Substitutions in a minibinder against a YqiA/YcfP family hydrolase

The binder covers a patch of helices and loops where aromatic and aliphatic side chains lie among polar and acidic ones. This surface belongs to a YqiA/YcfP family alpha/beta fold hydrolase from Vaginella massiliensis.

Target sequence: MNKKPNLLYLHGYQGYVTEEKKAFLKQISNAFYPQIDYDLEANTLFDKLLNLVEEHDIQLISGTSLGAVISYLIGMQKSLPMLLFNPAVSAIEQLSTFIPFEYDNLQIVKPAMVVVGEQDEIIPASTQVSFFESMEHVSLYQWSEMTHFVTLSQFEKAFRLFYEMLENQPI

Starting binder, 66 residues: MFDSELTVRLLRERLGAGPAEAVLIAAYFRERGKTFSDVEAILDDEESLERIARAMRGRFPVRFSR

Nothing here is measured in a lab: both the structures and the verdicts come from computer prediction. Every substitution is in the binder, and each design is built on and compared with the best so far, called the reference.

1. L24Y changes a helix 2 leucine resting on target Y13, and V62I a loop valine with no stable contact. Would I regret ordering this pair? Probably, as predicted binding is far worse. No reliable binding pose emerges. Tyrosine may be too bulky beside target Y13, though V62I could also contribute.

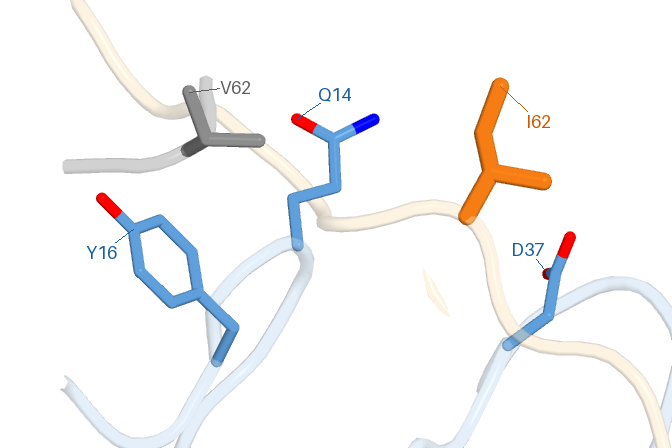
V62I laid onto the earlier design's pose near target Q14, Y16 and D37, with the old side chain gray, the new one orange and target residues blue. The close-ups each come from a single predicted structure, whose polar contacts are dashed; the description keeps to bonds found in a majority of the models.

2. A20M replaces a helix 2 alanine touching target Y13, Y38 and D39, while F64L replaces a loop residue grazing target H148 and F149. Is predicted binding better or worse? Better, and this becomes the reference. M20 keeps the backbone hydrogen bond to target D39 and reaches target A42, L66, L95 and F98, while L64 makes no lasting contact. Methionine plausibly fills a hydrophobic pocket, although the two substitutions are not separated.

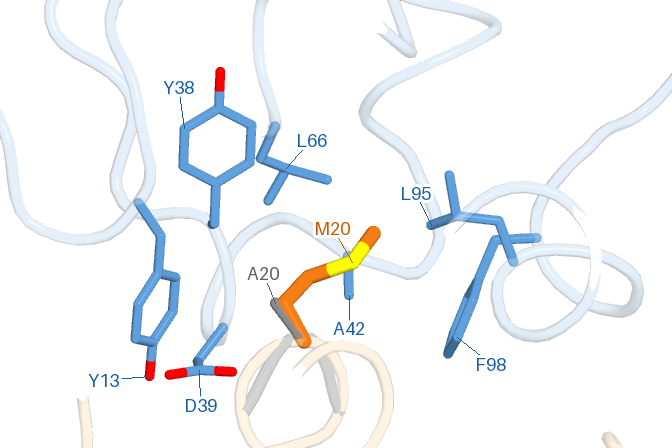
A20M among target Y13, Y38, D39, A42, L66, L95 and F98.

3. Binder P19, in helix 2, sits against target D39, A42 and F98, and R59, in helix 4, brushes target I122. Do P19Y and R59F make the binder less effective? Yes, it is predicted to be much less so, with no convincing pose. Compact proline may both fit its site and help start the helix, but either aromatic replacement could be responsible.

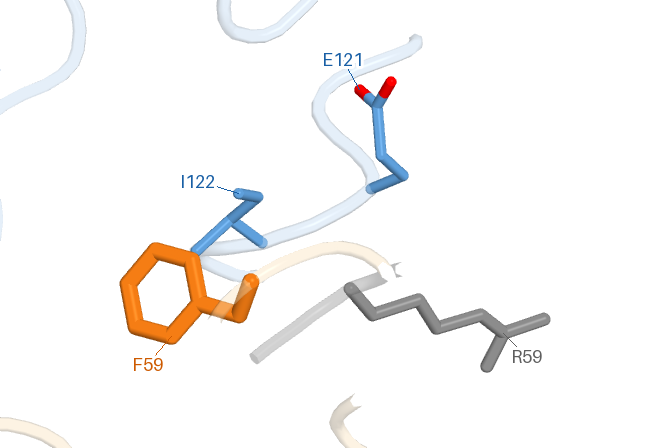
R59F laid onto the earlier design's pose, beside target E121 and I122.

4. In helix 2, E21 touches target Y13 and hydrogen bonds through its backbone to the like-charged target D39, while A27 nestles against target S90 and A91. How does E21A with A27E stack up against the reference? Far behind in the prediction, which finds no dependable pose. A charged glutamate may not fit where alanine sat, but this pair alone cannot show that.

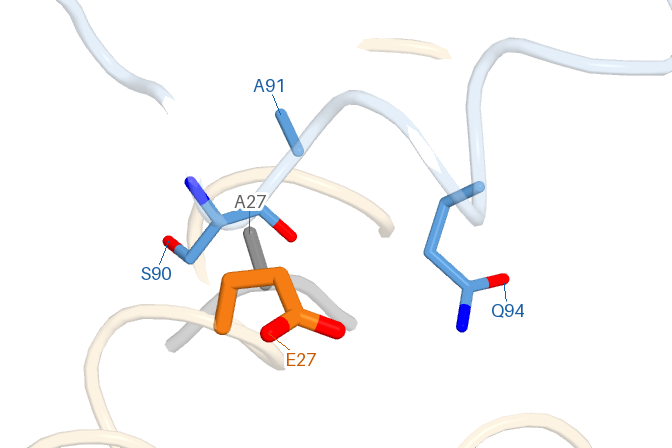
A27E beside target S90, A91 and Q94.

5. V8Q alters a helix 1 residue just reaching target Q94, and V23T a helix 2 residue lying against target A91, Q94, L95 and F98. Would this be an order to regret? Probably, since computed binding gets worse. Q8 gains hydrogen bonds to target Q94, but T23 loses target A91 and F98. Putting a hydroxyl into a largely hydrophobic site may cost more than the new bonds repay.

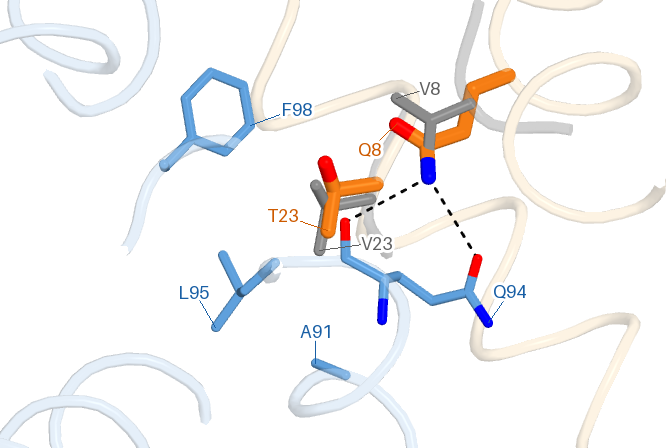
V23T and V8Q with target A91, Q94, L95 and F98.

6. On helix 2, A26 leans on target Q94, and E31 hydrogen bonds to target S90 and touches target P124. Do A26N and E31L help or hurt? Neither, as modelled binding is about unchanged. N26 only skims target Q94, while L31 lies on target S90, P124 and T127. Extra packing may offset the lost hydrogen bond and the contacts that helix 1 gives up.

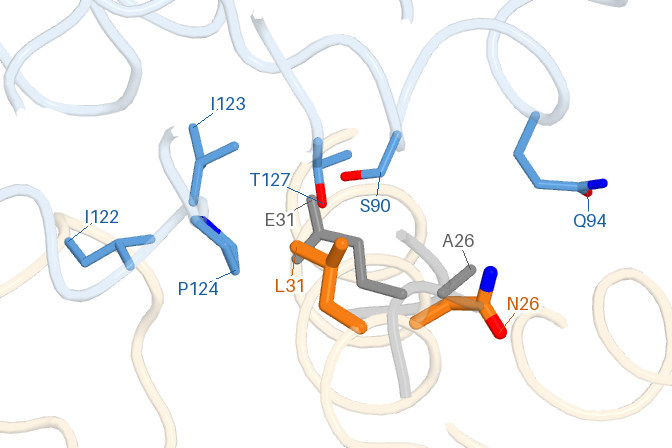
E31L and A26N near target S90, Q94, P124 and T127.

7. Binder G58, in helix 4, has no consistent contact with the target. Does G58K render the binder less effective? No, it is expected to be about equally effective. The lysine finds no partner either, which probably explains the indifference.

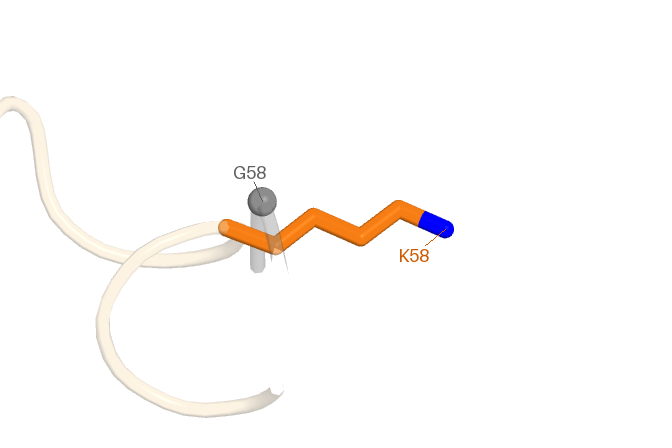
G58K, with no target residue close enough to draw.

8. M20F changes the residue lodged among target Y13, Y38, L95 and F98, and R30I removes a helix 2 salt bridge to target E93. Where does this design stand against the reference? Roughly level in predicted binding. F20 keeps methionine's contacts and adds target L45, while I30 just brushes target Q94. The pocket seems to accept a ring, though a gain at one position could mask a loss at the other.

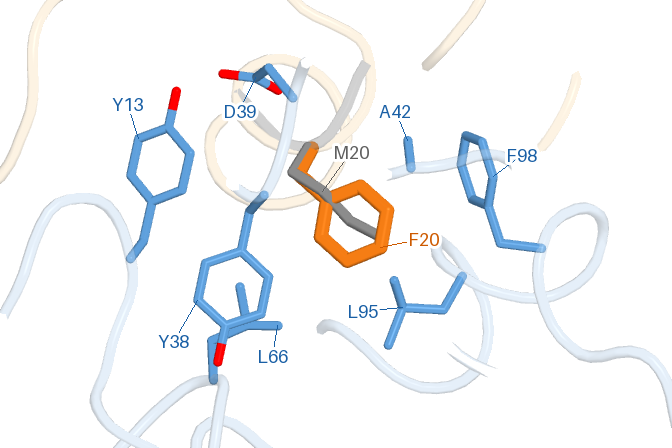
M20F surrounded by target Y13, Y38, D39, A42, L66, L95 and F98.

9. R30A alone removes that same salt bridge to target E93. Would I be sorry to have ordered it? No, predicted binding improves, making this the new reference. A30 scarcely reaches target Q94, and binder S4 loses its hydrogen bond to that residue, so the contacts do not explain the gain. Alanine may suit the helix, and the salt bridge appears dispensable.

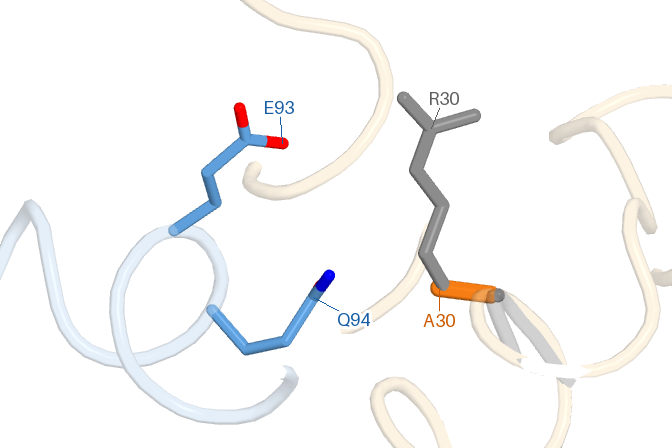
R30A beside target E93 and Q94.

10. Binder L24 now rests on target Y13 and L66. Is binding expected to be better or worse with L24A? Worse. Alanine hardly reaches target Y13, binder V23 loses target A91, and binder P61 loses target Y13. Leucine likely supplies hydrophobic packing that also steadies nearby contacts.

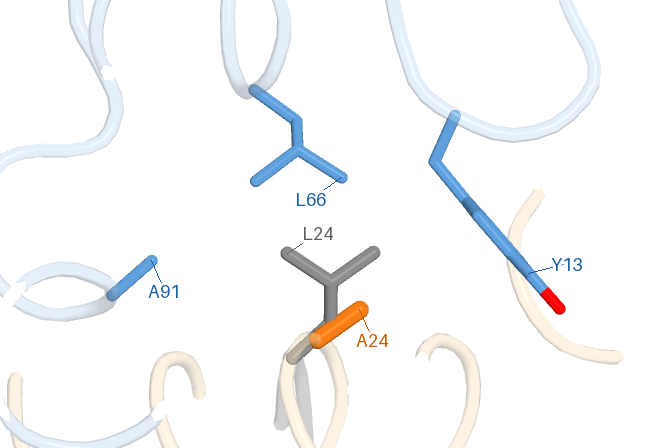
L24A with target Y13, L66 and A91.

11. Binder A26 lies on target Q94, and E31 hydrogen bonds to target S90. Do A26L and E31M weaken the binder? Yes, greatly, according to the prediction. L26 still touches target Q94, and M31 trades the hydrogen bond for packing on target I123 and P124, but binder V23 loses target A91 and binder P61 loses target Y13. The new side chains may shift the binder's seating, since added contact brings no benefit here.

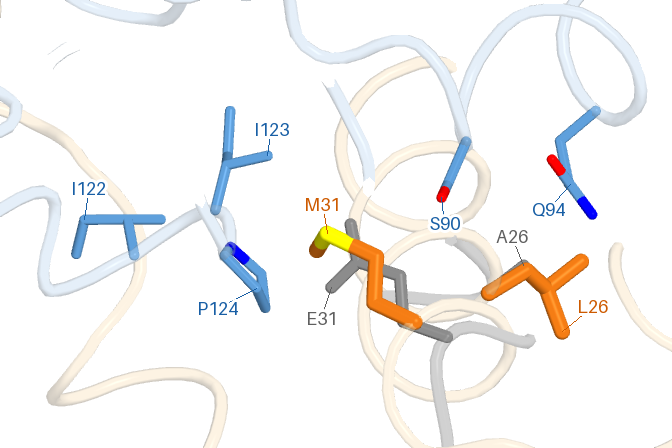
E31M and A26L near target S90, Q94, I123 and P124.

12. E21A, this time alone, removes the negative charge near target D39, to which this residue's backbone is hydrogen bonded. How does it compare with the reference? About level in modelled binding, so E21 stays. The backbone bond survives, and the charge seems to matter little. This points to A27E as the likelier cause in design 4, although the reference has changed since.

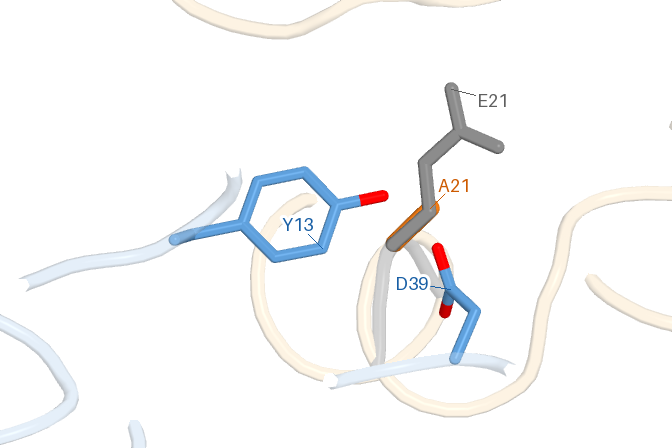
E21A beside target Y13 and D39.

13. S4L replaces a helix 1 serine that touches target E93 and Q94 and hydrogen bonds to the former's backbone, while E21M changes the glutamate by target D39. Is this pair one I would regret? Probably, for predicted binding falls sharply. L4 keeps the packing but lacks the hydrogen bond. M21 keeps its backbone bond and touches target Y13, while binder M20 loses target F98. Either the missing hydroxyl or a disturbed pocket could be the cause.

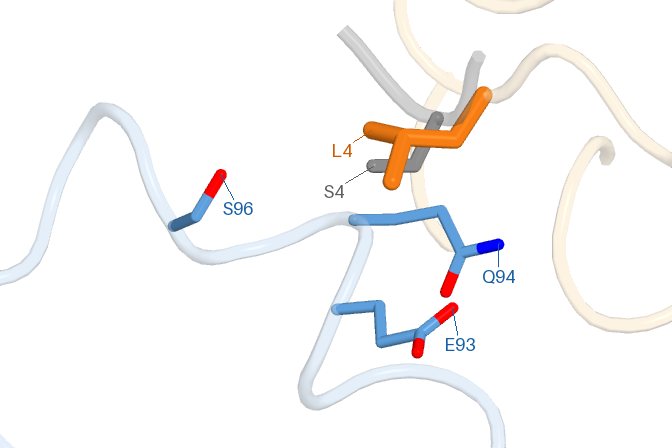
S4L near target E93, Q94 and S96.

14. G18S changes a loop glycine just before helix 2 that grazes target D39, and E21V changes another neighbor of that aspartate. Does computed binding rise or fall? It falls a long way. S18 gains a hydrogen bond to target D39, but the backbone bonds from binder positions 20 and 21 vanish, and binder P19 loses target D39 and A42. Losing flexible glycine or adding branched valine may distort the start of the helix.

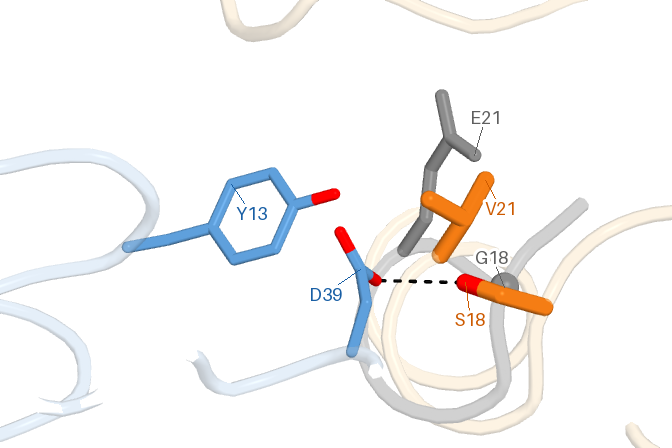
E21V and G18S with target Y13 and D39.

15. Neither Y28, in helix 2, nor F36, in helix 3, holds a contact with the target. Do Y28K and F36Q leave the binder less effective? No, it is predicted to be more effective and becomes the reference. K28 hydrogen bonds to the backbone of target I122, while Q36 stays clear. Binder F2 and S4 gain contacts with target Q94, though binder E31 loses its bond to target S90 and binder L24 leaves target L66. Lysine's long reach may explain the gain, but F36Q could share the credit.

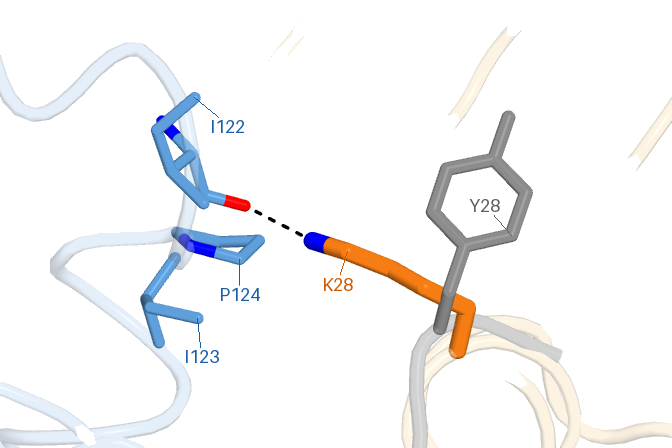
Y28K beside target I122, I123 and P124.

16. L24Q changes the leucine on target Y13, and F60M a loop residue lightly touching target I122. How does this design fare against the reference? It is predicted to fall behind. Q24 still meets target Y13, while M60 has no regular contact. A polar amide may be a poor stand-in for leucine, though F60M may also play a part.

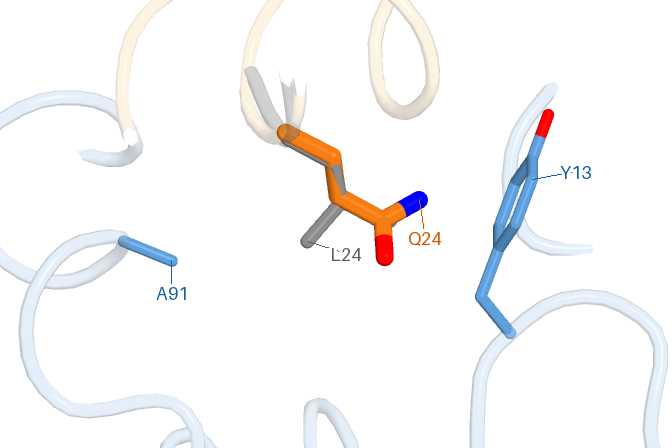
L24Q with target Y13 and A91.

The best overall is design 15, which carries A20M, Y28K, R30A, F36Q and F64L. Its modelled interface is confident, and its predicted binding is far better than the starting binder's.

Final sequence: MFDSELTVRLLRERLGAGPMEAVLIAAKFAERGKTQSDVEAILDDEESLERIARAMRGRFPVRLSR

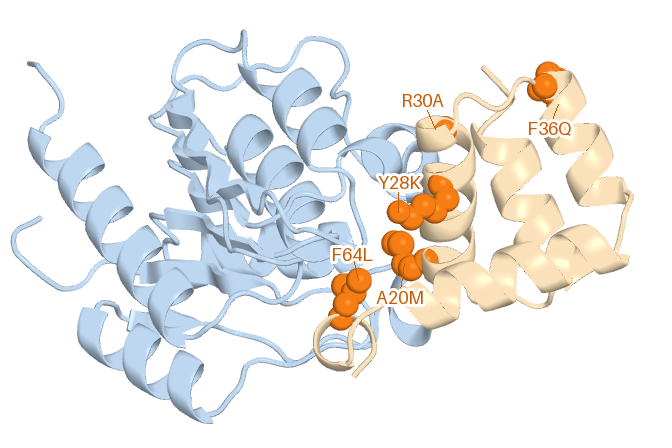
The final complex, with the target pale blue, the binder pale orange and side chains that differ from the start as orange spheres.

What does this target want from a binder? The predictions favor an interface carried by helix 2. Binder position 20 suits a large hydrophobic side chain, methionine or perhaps phenylalanine, among target Y13, Y38, A42, L95 and F98. Around it they favor proline at 19, valine at 23 and leucine at 24, with the backbone at 20 and 21 bonded to target D39. Further along, they favor alanine at 26, 27 and 30 and lysine at 28 reaching the backbone of target I122. Binder S4 adds a small polar contact with target Q94.

The predictions discourage shrinking L24 and give no reason to preserve the salt bridge to target E93. Less certainly, because these substitutions come in pairs, they argue against polar side chains at 23 or 24, aromatic rings at 19 or 24, glutamate at 27, leucine at 4, and new contacts that unseat the start of helix 2 from target D39.